Substitutions in a minibinder against a TIGR00725 family protein

An arginine on one of the target's helices marks the edge of this binding site, beside strands rich in isoleucine and valine and a polar N-terminal tail. The target is an archaeal TIGR00725 family protein, possibly a single domain of it, and the binder has 70 residues. All structures and effects on binding described here come from a prediction model, not from laboratory measurement.

Target sequence: MHNKSVVAIGASSDPHPFPKAIRKTREFAKTLSKYKDEVVLLTGGDGGLMRIACEEFVKRGGTTIGIIPLEDETIGGEHPRYNPYNTIRIFTGVTYQARSIQIARSCNAMVILGGGAGTIIEAFLAYLYQKPLIALTNTGYPSDRLVIFWEDGYLDHRKITKAYFVEDPVEAAELAYRLVRSRS

Starting binder: SETLEKVEEGVEELEEYKAAGKQMVETIKSGELSKDQQALYVKVYMAMMPNPPPELKKALEKLLKEIESS

Here is the predicted structure of the unmutated complex.
Amino acid sequence: MHNKSVVAIGASSDPHPFPKAIRKTREFAKTLSKYKDEVVLLTGGDGGLMRIACEEFVKRGGTTIGIIPLEDETIGGEHPRYNPYNTIRIFTGVTYQARSIQIARSCNAMVILGGGAGTIIEAFLAYLYQKPLIALTNTGYPSDRLVIFWEDGYLDHRKITKAYFVEDPVEAAELAYRLVRSRS
Amino acid sequence: SETLEKVEEGVEELEEYKAAGKQMVETIKSGELSKDQQALYVKVYMAMMPNPPPELKKALEKLLKEIESS
């Protein structure tokens, strides 16, 4: 059980996420939790969709890893971005933007659940670090536009790694499991 | 624990990721994590550093093997 694969998520920390994105996030995490003995969920450890995914995964017996930036070391309790569902908190000692590099480096695959600039940056970092990318579509977030940069599953001429654009969160979770199972 | 001490020494020499490594060592020493959770922590910490000093890399790899075999 100690050799689990890491599925990272890129997701909005907005304390009031779009209802559609909430539904998709819960279904993604619920489905992925079927594989909790083989997979851990890794996030930026923040609130919003990250907290929702972590809550669902932990409540079903899964393990979560939060990658915490310098700015968030003291967040707790009543803070709107607080996420109490980090099983393991890793304090990076670096700022928000540099933390995104650590998320991408630390995973076997990345799933985009919906978000803005930080989430989009993480998707591109996953490509550059040769991590398979699954991006949910129709979330209501700017990350829905990620597909316009990919052609035939690749971001550019280097064809570093493949990306998959998926509307169904159940399908996204099943695909994430298949991809990390082969990359251990 | 000799291996953990070597990791701690190597972490102290880092310019980057020193705070993260010190936190990892403290968390492992605390006993609050299961062996599986300790292994995950070490693996993620190793993944964070693009070019770790060779002595620290060796100590981390050894620590991981010791945790996984316990």

At the start, the binder's third helix lays L40, Y41, V44 and M48 across target V40, I88 and I90. Binder K43 reaches the target's tail, and the backbone of binder A47 hydrogen bonds to that arginine, R105. Nearby, binder Y17 meets target Q102, and binder Q23 rests on target F91. Substitutions are always in the binder, and each variant is compared with the template, the best design so far.

1. K43Q+A47S is favored by the calculation and becomes the template. In the third helix, K43 hydrogen bonds to target N3 and the backbone of H2, whereas Q43 lies against N3 and bonds to the backbone of K4. S47 keeps the backbone bond to target R105 and adds contact with S106. Both new side chains are neutral and polar, a plausible match for these polar edges, but this variant cannot separate their contributions.

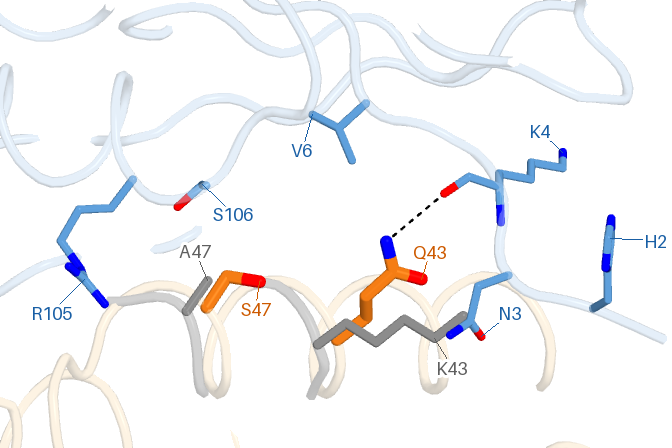
K43Q+A47S near target H2, N3, K4, R105 and S106, with old side chains in gray, new ones in orange and target residues in blue. Only one of the repeated predictions is pictured each time, with dashes for its possible hydrogen bonds; the text goes by what most predictions agree on, which may be fewer bonds.

2. Y17M+Q43N leaves the prediction essentially unchanged, so the template stays. In its loop, M17 still touches target Q102 but lacks the hydroxyl for tyrosine's hydrogen bond. N43, a methylene shorter than glutamine, loses its hold on the target's tail. Binder S47 also gives up its bond to target R105, while binder L40 gains contact with target I65. The contacts do not make clear why these losses cost so little.

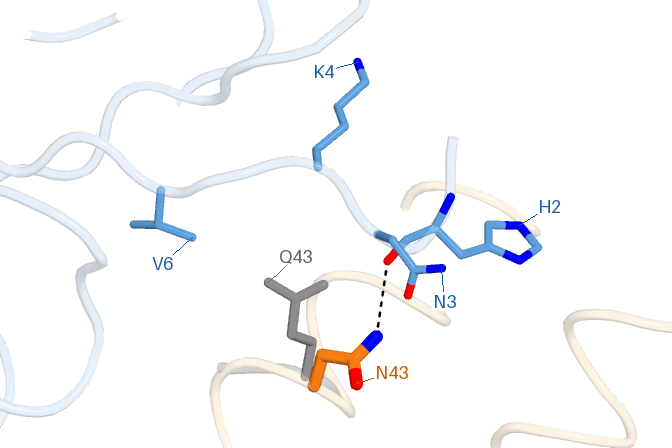
Q43N beside target H2, N3, K4 and V6.

3. The calculation favors Y41H, which is carried forward. Histidine covers the same target residues as tyrosine, I88 and I90, from the third helix. The differences appear nearby: binder Q23 now hydrogen bonds to the backbone of target R89 and F91, and binder Q37 reaches target T87. The smaller ring may let the second helix settle closer to this strand.

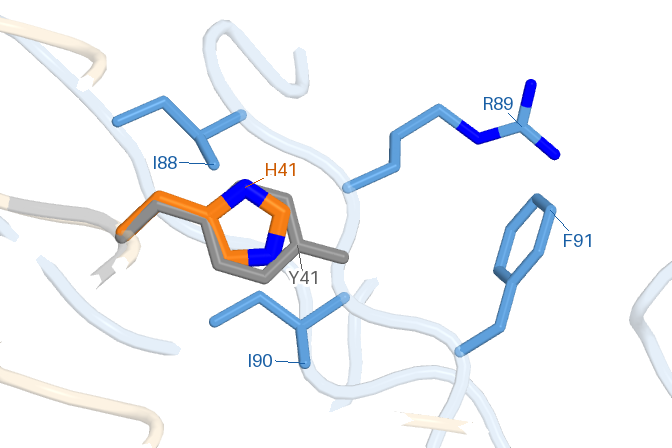
Y41H with target I88, R89, I90 and F91.

4. A19I+E68V makes no appreciable difference to the calculation and is not kept. Both original residues only graze the target. I19, in the second helix, now rests on target G93, and V68, in the fourth, on target H2. Binder A20 trades contact with target T92 for a backbone bond to F91. Extra nonpolar contact at these margins appears to offer little.

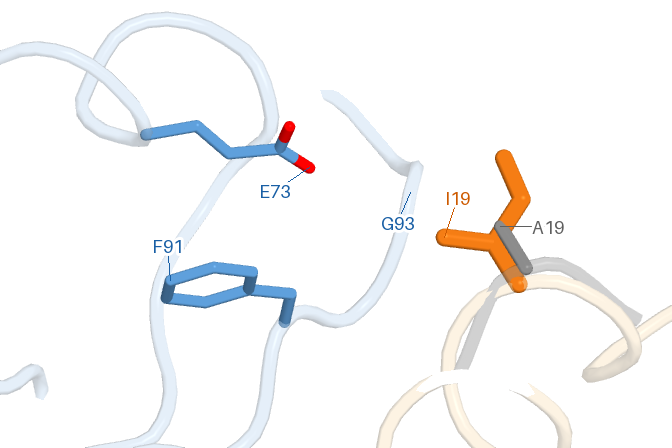
A19I near target E73, F91 and G93.

5. Q23E is strongly disfavored by the calculation. Glutamate still lies against target F91, but the hydrogen bonds to the backbone of R89 and F91 disappear, and a new backbone bond from binder A20 does not compensate. Glutamine's amide can both donate and accept hydrogen bonds, while a carboxylate of almost the same shape can only accept. The likely problem is a lost donor and a charge placed beside backbone carbonyls.

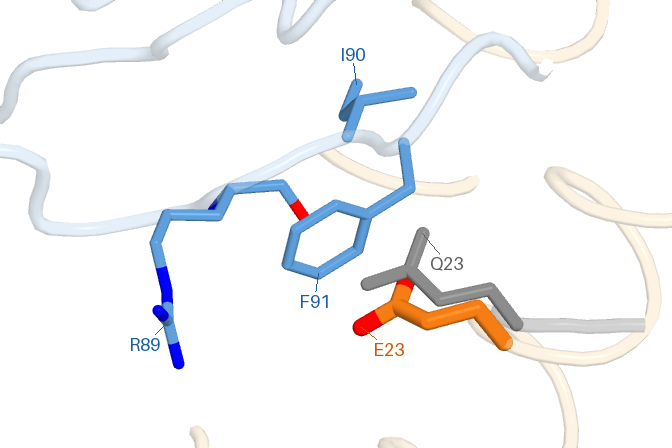
Q23E alongside target R89, I90 and F91.

6. With L40A, the calculation shows no real preference, and leucine stays. Binder L40 sits against target V40 and I88, whereas alanine only skims V40 and I65. Neighbors in the third helix adjust, with D36 meeting target K4 and Q37 leaving target I88 to hydrogen bond with T63. These contacts may offset the lost hydrophobic surface.

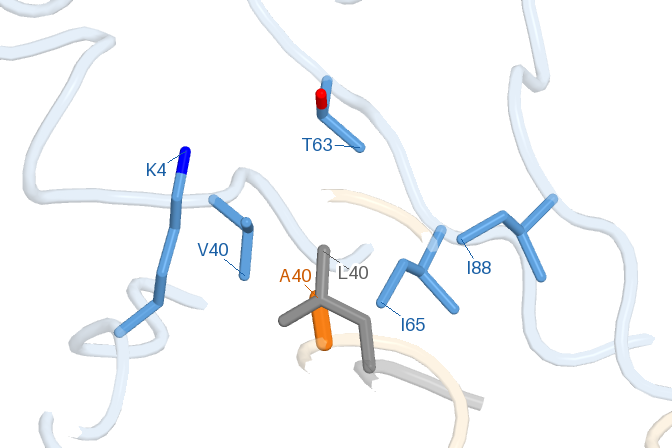
L40A among target K4, V40, T63, I65 and I88.

7. K65M is neither favored nor disfavored, and the template is retained. This fourth-helix position makes no lasting contact with the target as either lysine or methionine. Binder V44 and S47 pick up contacts with target L42 and S106, respectively, to no evident benefit.

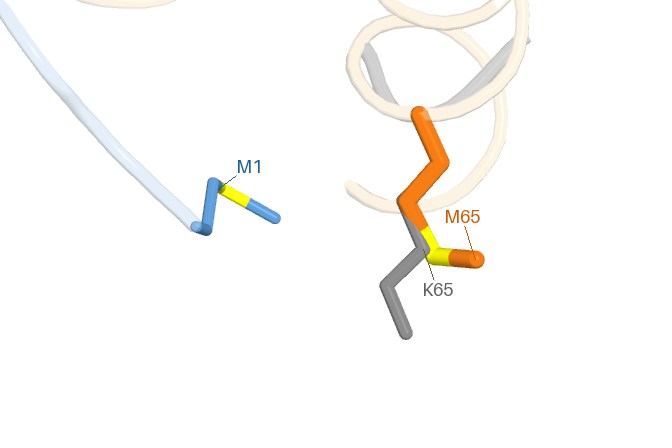
K65M with target M1.

8. The calculation strongly disfavors A20D+Q43R. The model can no longer place the binder reliably, so there are no new contacts to interpret. Aspartate puts a charge where a small methyl group meets target T92, and arginine puts a long, positive side chain where glutamine bonds to the backbone of target K4. Either could be responsible.

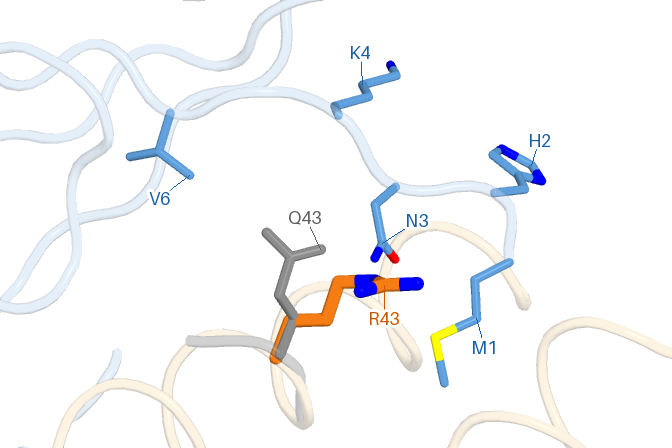
Q43R laid onto the template's pose, near target M1, H2, N3, K4 and V6.

9. L40Y on its own is also heavily disfavored, again leaving the binding arrangement uncertain. Leucine occupies an aliphatic patch at target V40 and I88. Since alanine is tolerated here, losing leucine's contacts is unlikely to be the cause. Tyrosine's particular shape or its hydroxyl may suit the patch poorly.

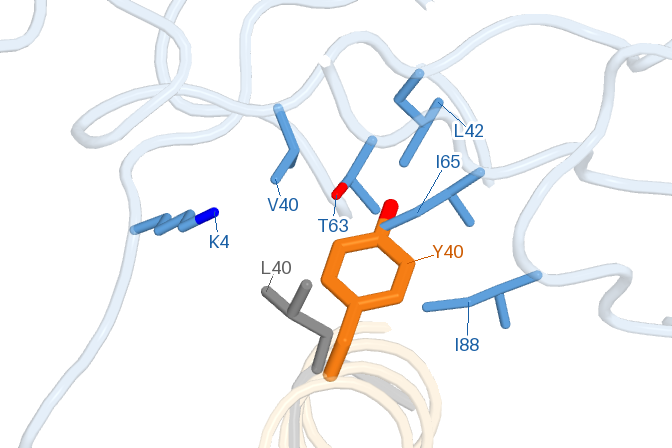
L40Y laid onto the template's pose, among target K4, V40, L42, T63, I65 and I88.

10. Q43K, a return to the starting residue, is disfavored by the calculation. Lysine bonds to the backbone of target H2 in place of glutamine's contacts with N3 and K4, and binder Q37 loses target T87. This isolates a preference for glutamine over lysine. Given that asparagine is tolerated in variant 2 without those contacts, lysine's length or its charge near target K4 may matter more than any single bond.

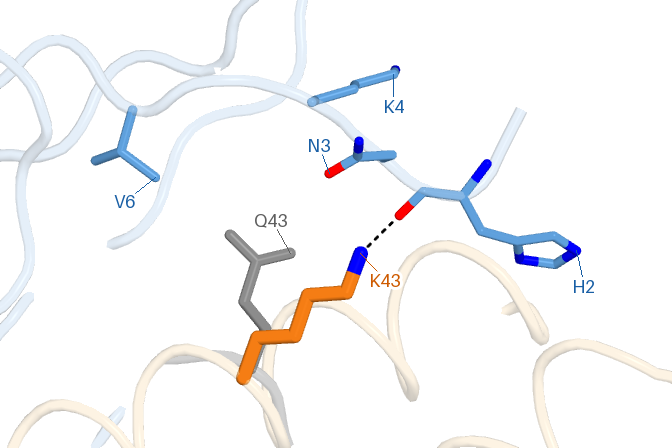
Q43K beside target H2, N3, K4 and V6.

11. L64K is favored by the calculation and joins the template. Leucine in the fourth helix has no stable partner on the target, but lysine reaches N3 and forms a hydrogen bond. A long, flexible donor seems well suited to this polar tail. The gain comes even though binder A20 loses target T92 and binder S47 loses its backbone bond to target R105.

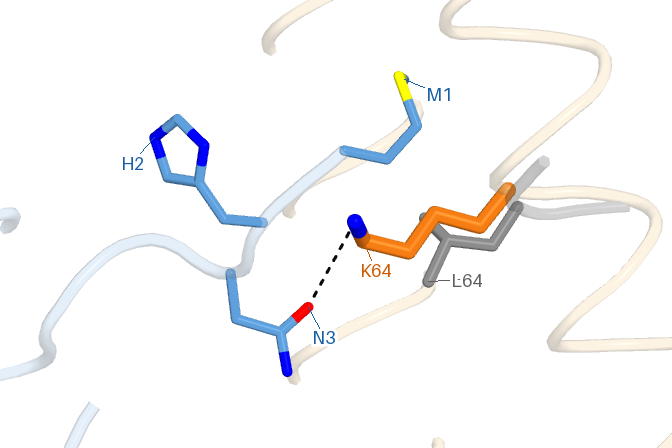
L64K near target M1, H2 and N3.

12. Q37H+H41Y+Q43V+M48Y is disfavored by a wide margin. Along the third helix, H37 exchanges target T87 for T63, Y41 keeps target I90 but loses I88, and V43 lets go of the tail. Y48 touches target T92 and Q102 without methionine's contact with I90 or backbone bond to R105. Binder Q23 also loses its bonds to the target strand, echoing their absence in the earlier Y41 designs. No single substitution can be blamed.

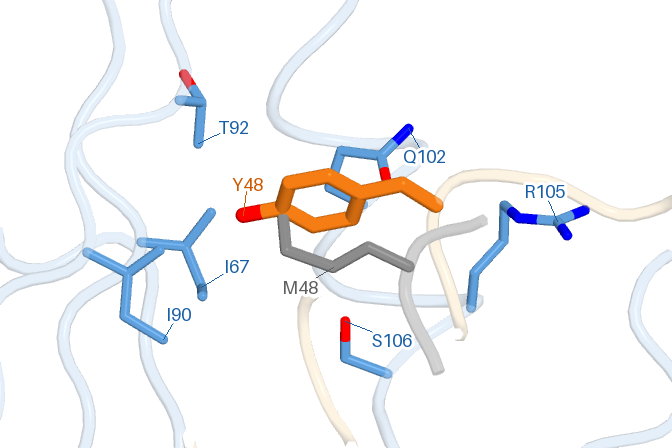
M48Y with target I67, I90, T92, Q102, R105 and S106.

13. The calculation disfavors L40W+H41L+K64L+E68N. W40 leaves target I65 and I88, spreads over K4, D37 through V40 and T63, and bonds to the backbone of S5. A large ring can thus be accommodated, though apparently by shifting off the isoleucines. L41 keeps histidine's partners, L64 gives up the bond to target N3, and N68 loses target M1. Even with a new salt bridge from binder D36 to target K4, the broader contact brings no net predicted gain.

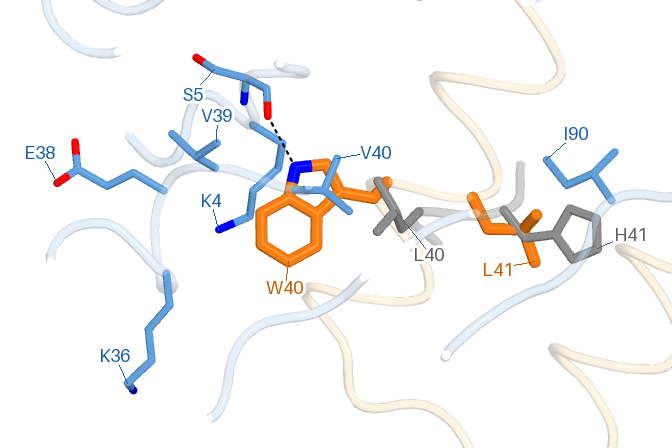
L40W+H41L near target K4, S5, E38, V39, V40 and I90.

14. Y17F+A19G+L33M+M48F is favored by the calculation, and all four substitutions enter the template. F48 keeps methionine's contacts with target I90 and Q102 and extends to I67 and T92. F17 rests on target V94 as well as Q102. G19 has no persistent contact, and M33, in a loop, only brushes target T87 and I88. Binder S47 now hydrogen bonds to target S106 and, through its backbone, R105, while binder V44 meets target L42. Fuller coverage of the hydrophobic surface by the phenyl rings is a plausible explanation, though neither is tested alone.

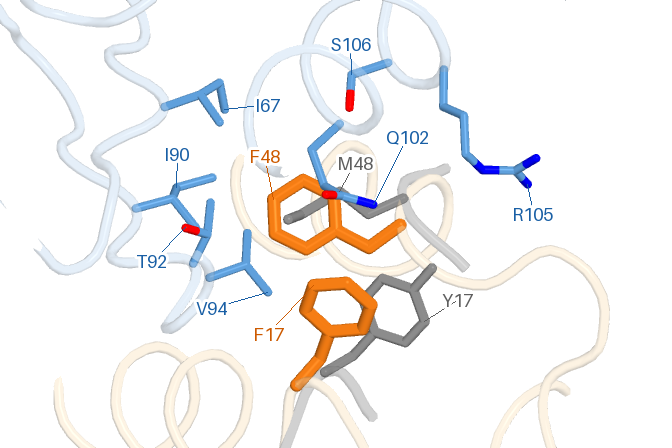
M48F+Y17F with target I67, I90, T92, V94, Q102, R105 and S106.

15. A20I+M33H+Q37H+A39P is sharply disfavored, and no dependable complex emerges. A39 has no regular target contact, but proline there removes a backbone hydrogen bond donor and could distort the third helix, which carries most of the interface. Added bulk at position 20 near target F91, or the histidines near target I88, could also contribute.

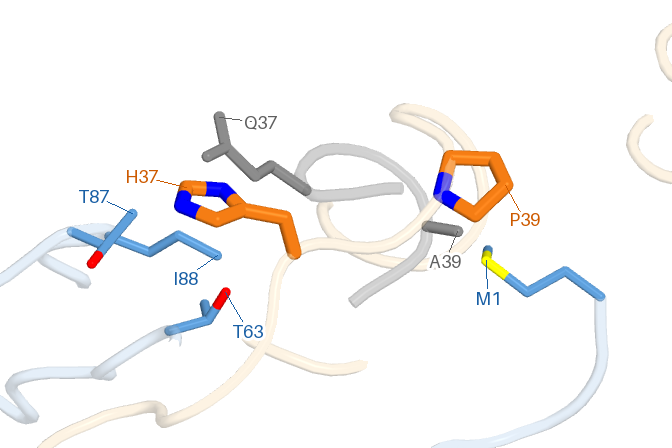
Q37H+A39P laid onto the template's pose, near target M1, T63, T87 and I88.

16. A20G+K64E is disfavored by the calculation. Glycine, like alanine, makes only slight contact with target F91, but it tends to destabilize helices. Glutamate loses lysine's hydrogen bond to target N3. Binder Q43 also loses its bond to the backbone of target K4, and binder S47 its close fit against target S106. The result agrees with a useful role for K64, although glycine may share the cost.

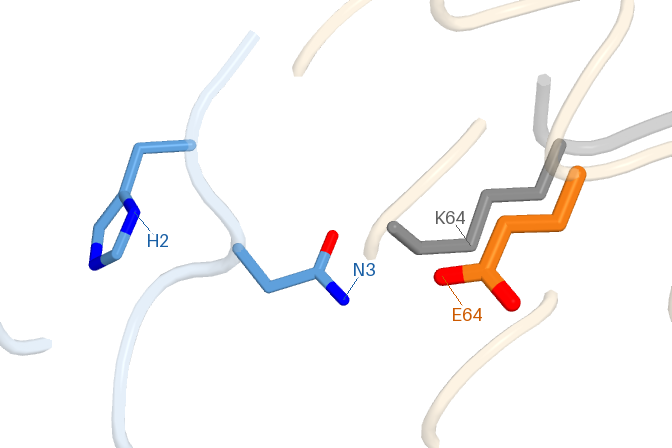
K64E beside target H2 and N3.

17. The calculation weighs heavily against A20D+F48Q+K64P+E68R, for which it finds no trustworthy placement. Glutamine replaces the ring covering target I67 and I90 with a polar group. Proline removes the donor to target N3 and may disrupt the fourth helix, and arginine reverses the charge beside target M1. A20D appears again as well, but with several plausible liabilities the cause remains open.

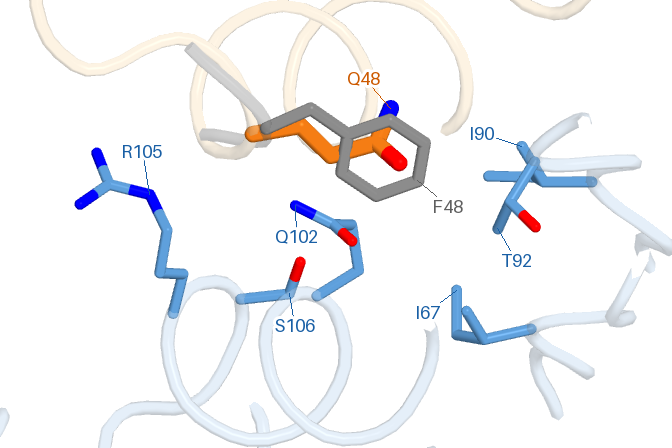
F48Q laid onto the template's pose, with target I67, I90, T92, Q102, R105 and S106.

18. L40K+K64P is strongly disfavored, with the binder's position again unresolved. Lysine would bring a charge onto target V40, I65 and I88, where shedding water is costly and target K4 lies close by. Proline again interrupts the fourth helix and removes the bond to target N3. Their effects cannot be separated.

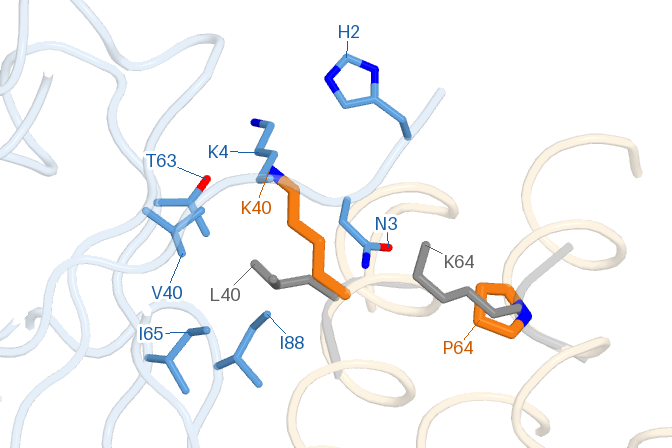
L40K+K64P laid onto the template's pose, near target N3, K4, V40, I65 and I88.

The best design overall is variant 14, which differs from the start by Y17F+A19G+L33M+Y41H+K43Q+A47S+M48F+L64K. The calculation favors it far above the starting binder and models its interface with confidence.

Final binder: SETLEKVEEGVEELEEFKGAGKQMVETIKSGEMSKDQQALHVQVYMSFMPNPPPELKKALEKLKKEIESS

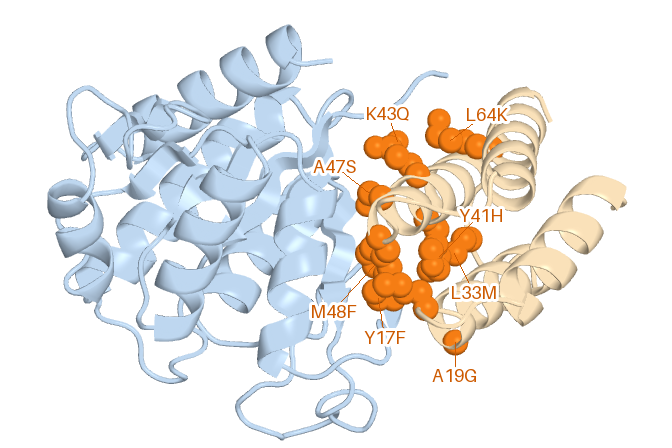
The whole final complex, with the target in pale blue, the binder in pale orange and side chains that differ from the start as orange spheres.

For this target, the predictions favor a helix that lays uncharged side chains across the hydrophobic strands. Binder L40 covers target V40, I65 and I88, although alanine is tolerated, and binder V44 covers target L42 and I90. Histidine is preferred to tyrosine at binder position 41, over target I88 and I90. Phenylalanines at binder positions 48 and 17 extend the coverage to target I67, T92, V94 and Q102, with support only as part of a combined change.

Around that core, the predictions favor well-placed hydrogen bonding groups. The clearest are binder Q23 against the backbone of target R89 and F91, and binder K64 reaching target N3. Glutamine is preferred to lysine at binder position 43 beside the tail, and the best design has a small serine at position 47 beside target R105 and S106.

The predictions argue most directly against glutamate at binder position 23 and tyrosine at 40. On evidence from combined changes only, they also discourage aspartate at 20, lysine at 40, glutamine at 48 and proline within the third or fourth helix. Added nonpolar side chains at the margins, at binder positions 19, 65 and 68, bring no predicted gain in binding.